Swapping side chains on a nanobody against a clostridial eL8-family protein

The target is a ribosomal protein eL8/eL30/eS12/Gadd45 domain-containing protein from Clostridia.

Target sequence: MKNKFLAMLGFAQKSGNVINGDELVEKALYRGKISLVIISEDASKAIIKKYSFKCNELGIRCIISFDREILSGAIGKNNRTLYGIKNKKFSRELIKIYDSNGDS

Starting nanobody, numbered sequentially along the chain: QVKLQESGGGLVQPGESLTLSCAVSVRIQNDWIMGWYRQAPGKQREMVASIVGLGITEYLDSVKGRFTVSRDNTKNTVKLQMNSLKPEDTAIYYCNAQRNGFFKREEYWGQGTQVTVSS

The predicted pose of the binder on its target:
């Protein structure tokens, strides 16, 4: 269910567990602080390529879904295409919701 | 269990075209990295083309401009269009799928399909 995913992402943001932006996400990912990467479908080809392959190498799940307006809105921000989730518990719940509702 | 099945291989003359297809037994998600690899006799397997998301592709330098990889998640298929084939393209071609779950990286291979370009 899309609504459950976005609500959980909003909770992760409110608890300080979401990082945005290429520089910040890359640094946190390299330091082992990221348990899930979410990329909007309308992110640049460079961003999708970079994080899809980097996450694959590191064994970290990378979700490519929704557009930037939908994802940014869930965290109360604008024009964000790249999201790093720091907390393993939130990451597992987001992945579980996404996979169990496998729409589109 | 994810299963991959290739088809479309065969014997062709230099300059001809072939289309390889890979059928995947489950729905392909956007974050899966799908790819084509090949192995010629006595050589190591090498990546030929890969695709992720909505058409983010990489190609082996020697096939750029001649080969095109594509995917159709609704039909659970990945295709490799091979144009301007050369004898050096002769190999067994394998479909590959890579994904991550909660705790580990997963990788799946097809059985391979032979492509032979006569010299």

Every structure and binding effect here is a computed estimate, and none has been measured.

The first candidate, G101P with F103K, gets flagged as a probably tighter binder than the starting design. Both swaps sit in CDR3. G101 only grazes the target's R61, while proline makes a backbone hydrogen bond to it, perhaps by stiffening the loop in a useful shape. K103 leaves phenylalanine's faint contact with the target's R92 and lies against its K88, despite the shared positive charge. Nearby hydrogen bonds shift too, with the binder's Q29 gaining one to the target's D99. Neither swap can take sole credit, and the pair becomes the template.

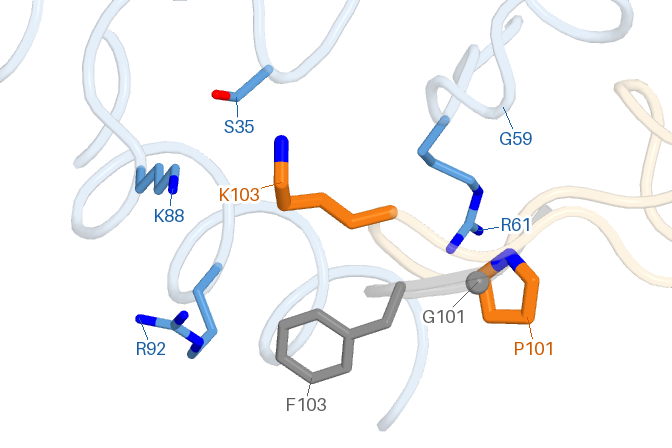
G101P and F103K near the target's R61, K88 and R92, with old side chains in gray, new ones in orange and target residues in blue. Throughout, dashed lines are the polar contacts of just the one model drawn; the text counts only contacts that most of the models share.

The D31S and I33V variant looks like a much worse binder than the template in the prediction, which finds no reliable placement for it. In the template's CDR1, D31 forms a salt bridge with the target's R61 and rests on its C62 and I64, while I33 leans on its F53 and N56. Serine drops the charge and valine shortens the reach, so two anchors may weaken at once.

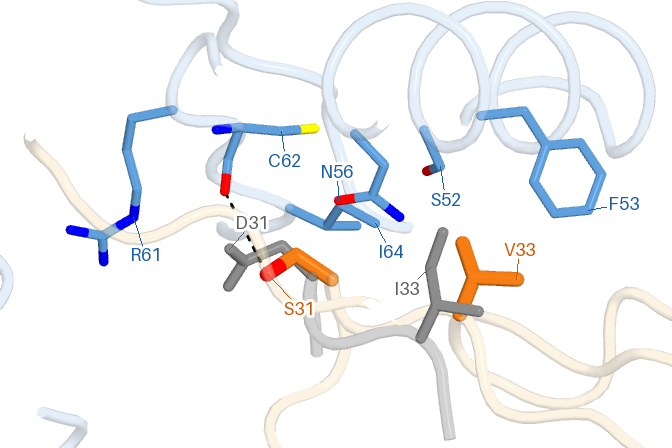
D31S and I33V beside the target's F53, N56, R61, C62 and I64.

Applied to the template, L54K and P101D are predicted to be strongly detrimental to binding. In CDR2, lysine turns leucine's contact with the target's E41 into a salt bridge. But D101 loses proline's hydrogen bond to the target's R61 and puts a negative charge near its D99. That repulsion, along with a looser loop, plausibly outweighs the new charge pair.

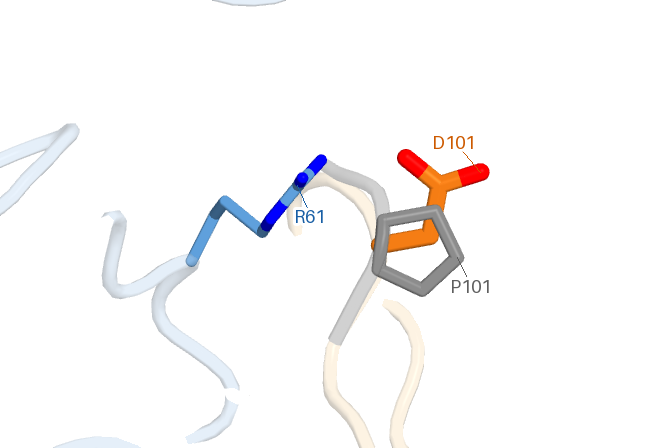
P101D next to the target's R61.

R27N with P101V is flagged as probably far looser than the template. In CDR1, R27 touches the target's D103, whereas the shorter asparagine finds no lasting partner. V101 merely brushes the target's R61, I95 and D99, and the binder's Q29 loses its hydrogen bonds to R61 and D99. Valine adds no charge yet also loses the backbone bond, which suggests that proline's shape matters here.

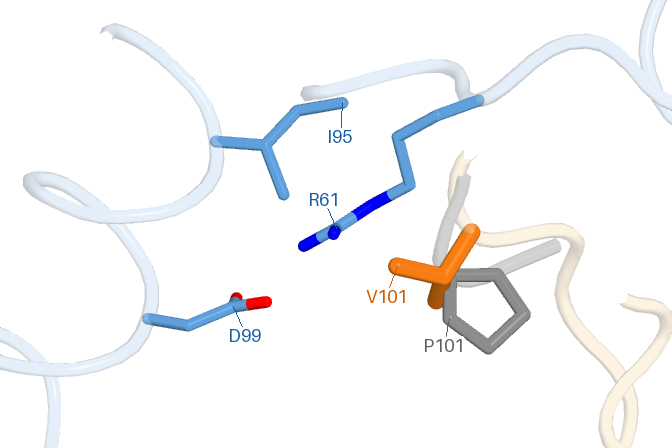
P101V among the target's R61, I95 and D99.

The R27Y and I56K variant looks, as modelled, like a far poorer binder than the template, with no dependable pose. I56 in CDR2 normally nestles against K45, I48 and K49 on a target helix. Lysine would bring a positive charge between two others, a likely problem, although the loss of the binder's R27 may also contribute.

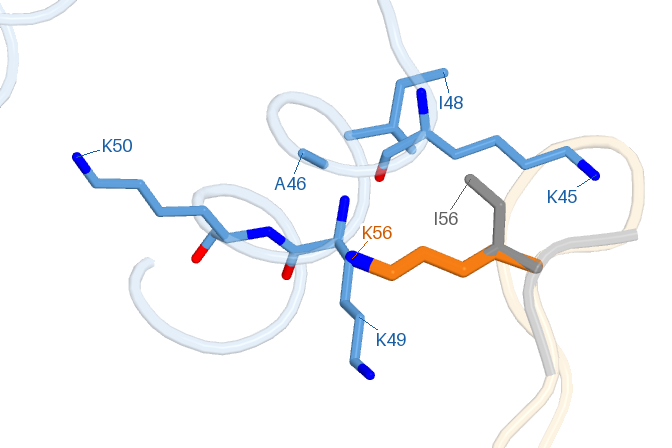
I56K, overlaid on the template's pose, with the target's K45, I48 and K49.

Together, N30Y, L54N and R105K are predicted to harm binding badly, and the complex is too uncertain to read. In the template, N30 in CDR1 skims the target's E41 and I64, L54 touches E41, and R105 in CDR3 hydrogen-bonds to the backbone of the target's N56. Tyrosine may be too bulky, or lysine may miss arginine's bond, but the effects cannot be separated.

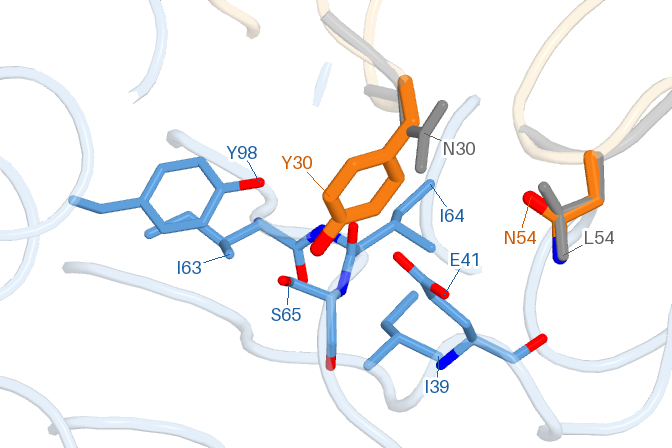
N30Y and L54N, overlaid on the template's pose, near the target's E41 and I64.

Three CDR3 swaps, F102I, K103Y and R105H, are flagged as probably much looser than the template. F102 spans R92 and I95 on a target helix, while isoleucine reaches only I95. Y103 lies against the target's K88 and R92, and H105 still hydrogen-bonds to its N56, though no longer to the backbone. The binder's P101 also loses its bond to R61. Removing the like-charge pairing at K88 apparently cannot make up for disturbing the loop.

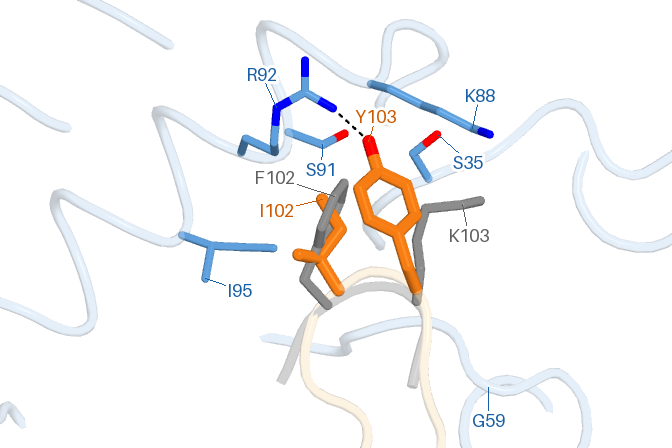
F102I and K103Y facing the target's K88, R92 and I95.

The N100D, K103R and R105Y variant looks like a much weaker binder than the template, and no trustworthy complex is predicted. N100 in CDR3 hydrogen-bonds to the target's N56 and tucks against its G59 and I60. Aspartate has a similar shape but cannot donate a side-chain hydrogen bond, which may matter in this spot. Tyrosine also replaces the arginine that holds N56's backbone, so the blame is uncertain.

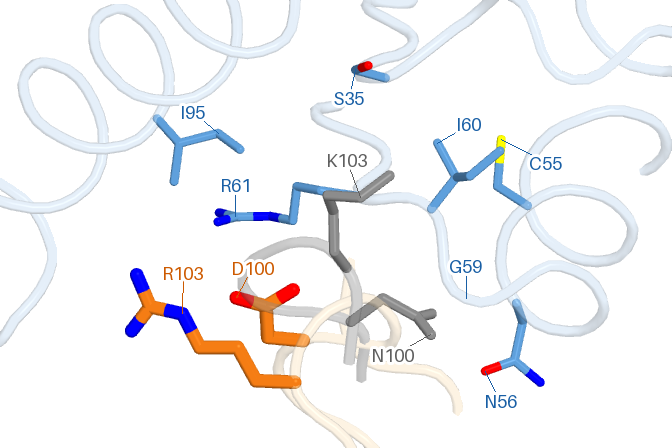
N100D and K103R with the target's N56, G59, I60 and R61.

On this template, G53A, L54K and R105E are expected to be very damaging to binding, leaving no convincing pose. G53 in CDR2 just reaches the target's I64 and may have little room for a methyl group, and L54 rests on the target's E41. Glutamate at 105 reverses the charge and cannot donate arginine's hydrogen bond to the backbone of the target's N56, which makes it a reasonable suspect.

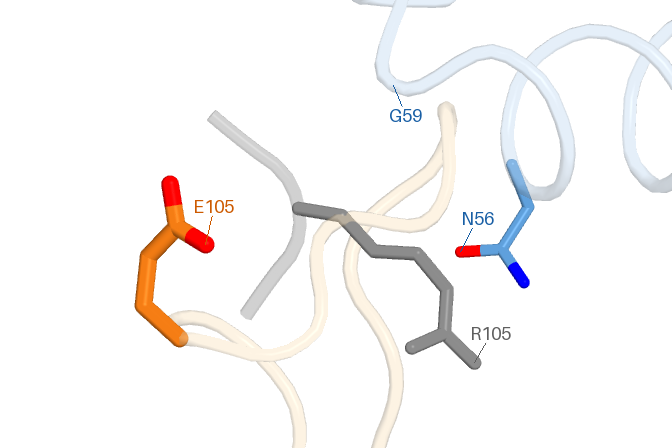
R105E, overlaid on the template's pose, beside the target's N56 and G59.

R99T with F102Y earns a flag as probably far looser than the template, and its position on the target is unresolved. R99 in CDR3 hardly meets the target's N56, and tyrosine only adds a hydroxyl to the ring that covers the target's R92 and I95. The old contacts do not explain so large a drop.

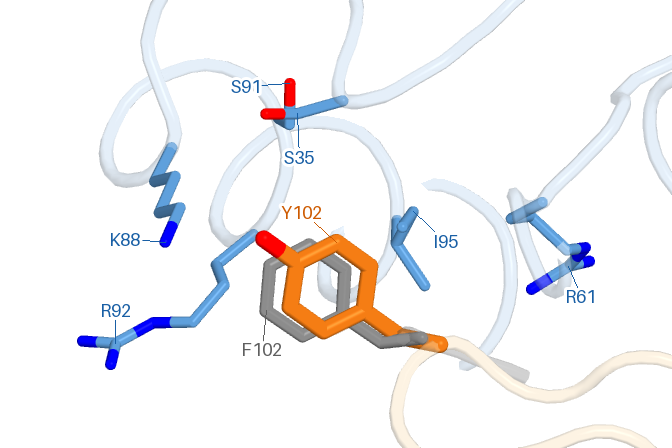
F102Y near the target's K88, S91, R92 and I95.

The S50M, R99A and N100E variant looks far worse than the template as a predicted binder, with no settled pose. S50 in CDR2 and R99 make only glancing contact with the target's F53 and N56, respectively. N100 is more closely engaged, and a longer, charged glutamate may fit poorly against the target's G59 and I60. Both acids tried at 100 come with other swaps, so this remains a suspicion.

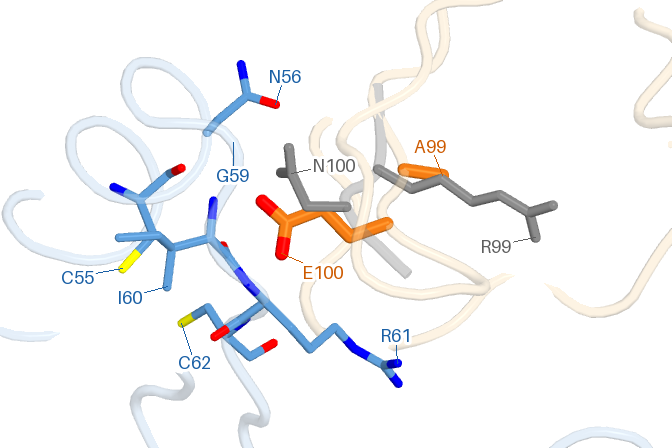
N100E and R99A, overlaid on the template's pose, by the target's N56, G59 and I60.

Applied together, I33L and F102I are predicted to be highly detrimental, and the nanobody has no clear docking position. Both swaps keep a hydrophobic side chain but change its shape. Leucine branches differently from the isoleucine that meets the target's F53 and N56, and I102 lacks the flat ring that covers its R92 and I95. Greasiness alone seems insufficient for at least one of these sites.

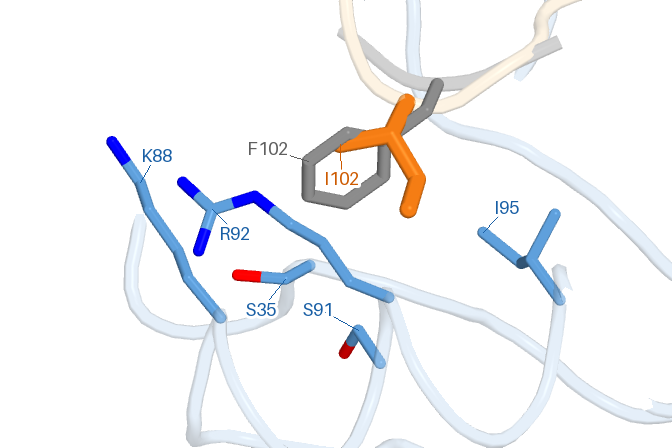
F102I opposite the target's R92 and I95.

I56L with K103N is flagged as probably binding far more loosely than the template, again without a credible pose. Leucine moves the branch point of the side chain that fits among the target's K45, I48 and K49, and asparagine shortens the one lying along its K88. These modest changes offer no obvious explanation for the size of the loss.

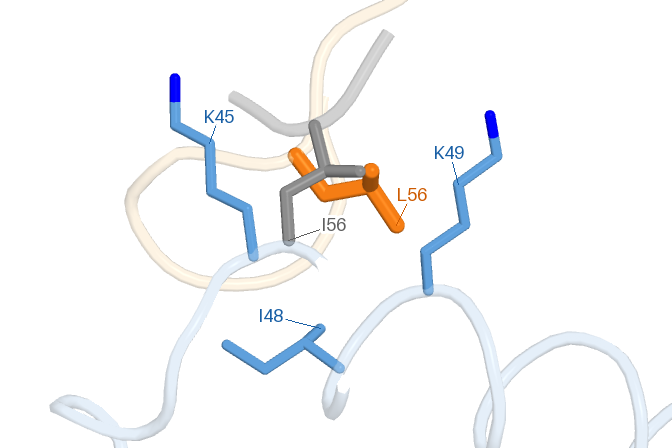
I56L against the target's K45, I48 and K49.

The R27M and N30A variant looks like a worse binder than the template in the model. Alanine settles against the target's I64, which N30 only skims, but methionine fails to keep R27's contact with the target's D103. A positive side chain may suit that acidic chain end, though R27 is never swapped alone.

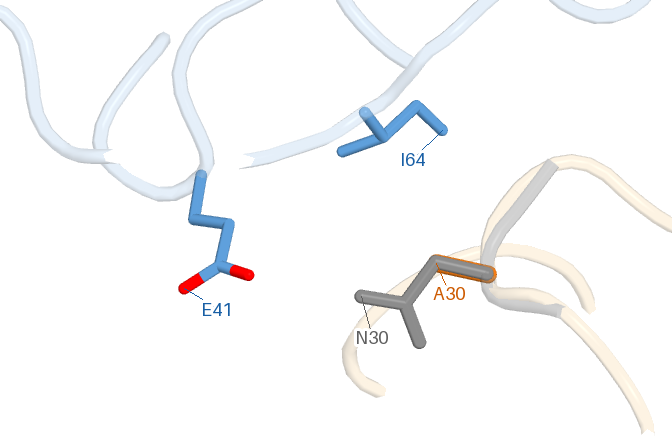
N30A beside the target's E41 and I64.

Made on the template, S50F and K103N are predicted to be detrimental to binding. Phenylalanine makes fuller contact with the target's F53 than serine does, and the binder's Q98 gains packing against the target's N56. N103, however, has no steady partner. Lysine's long chain against the target's K88 may be worth more than its charge costs, or the new ring may be an awkward fit.

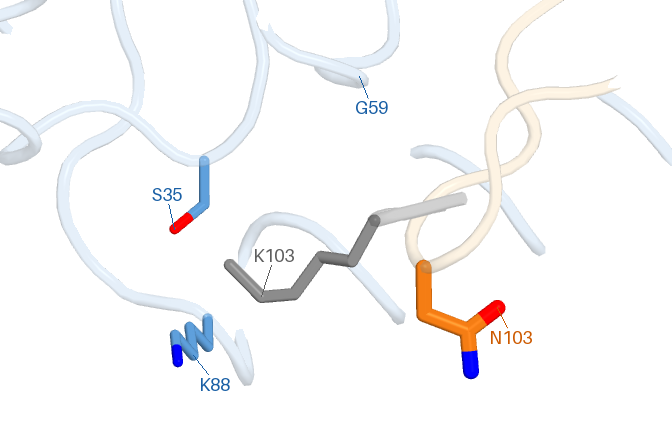
K103N near the target's S35, G59 and K88.

D31E, G55D and I56V are flagged together as probably tighter than the template. Glutamate keeps the salt bridge to the target's R61 and the packing on its C62 and I64, and its extra length adds contact with I63 and a hydrogen bond to I64's backbone. In CDR2, D55 forms a salt bridge with the target's K45, where glycine has no stable contact. V56 keeps isoleucine's partners, K45, I48 and K49. The new contacts seem to outweigh two losses, Q29's bond to the target's R61 and N100's packing on its I60. All three swaps join the template.

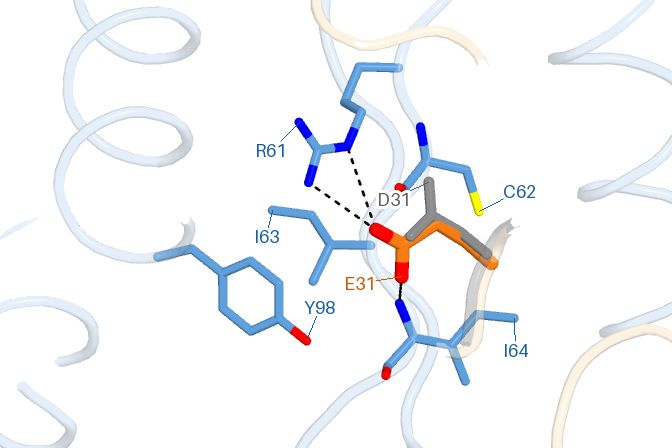
D31E along the target's R61, C62, I63 and I64.

The L54R and Q98K variant looks like a better binder than the updated template, according to the prediction. L54 has no steady contact in this template, while arginine makes a salt bridge with the target's E41. Lysine forms that bridge too in an earlier, much poorer candidate, so the bridge alone is no guarantee. In CDR3, K98 packs against the target's N56 in place of glutamine's hydrogen bond. The binder's N100 releases N56, bonds to the backbones of the target's C55 and I60, and regains its packing on I60. Either swap could be responsible for the gain, and both are kept.

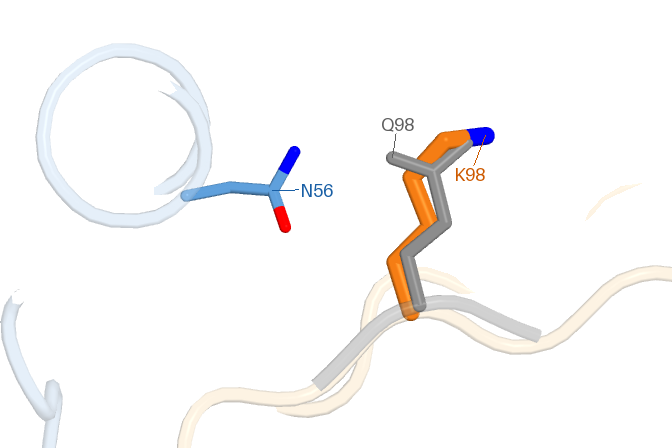
Q98K next to the target's N56.

The best design overall carries D31E, L54R, G55D, I56V, Q98K, G101P and F103K. It is predicted to bind far better than the starting nanobody, with a confidently modelled interface.

Final sequence: QVKLQESGGGLVQPGESLTLSCAVSVRIQNEWIMGWYRQAPGKQREMVASIVGRDVTEYLDSVKGRFTVSRDNTKNTVKLQMNSLKPEDTAIYYCNAKRNPFKKREEYWGQGTQVTVSS

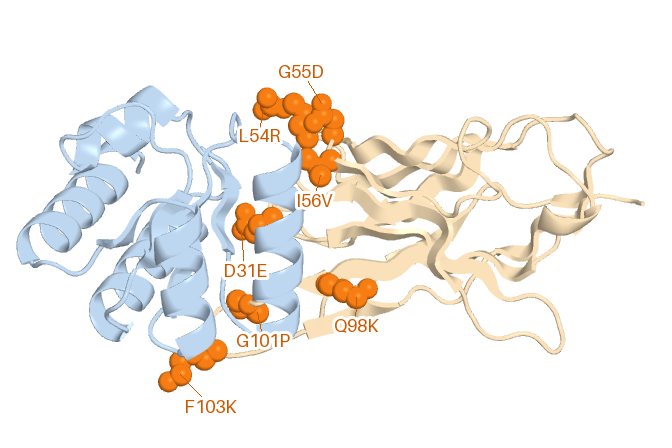
The final complex, with the target in pale blue, the binder in pale orange and the side chains that differ from the start as orange spheres.

The predictions favor a binder that matches this target's charges site by site. That means acids at binder positions 31, 55 and 58 for the target's R61, K45 and K49, and arginine at 54 for its E41. Glutamate at 31 also reaches along the target's C62 to I64 strand, while R27 and Q29 meet the acidic D103 and D99.

For packing, they favor isoleucine at 33 against the target's F53 and N56, valine or isoleucine at 56 against its I48 and flanking lysines, and phenylalanine at 102 across its R92 and I95. In CDR3, they favor proline at 101 for the backbone bond to R61, and hydrogen-bond donors, N100 and R105, for the target backbone from C55 to I60. Lysine at 103 is tolerated despite the nearby K88.

Candidates with acids at 100, 101 or 105, lysine at 56, or altered shapes at 33 or 102 all fare much worse in the predictions, so those swaps are the ones to avoid. Since every candidate combines swaps, these preferences are inferences from combinations.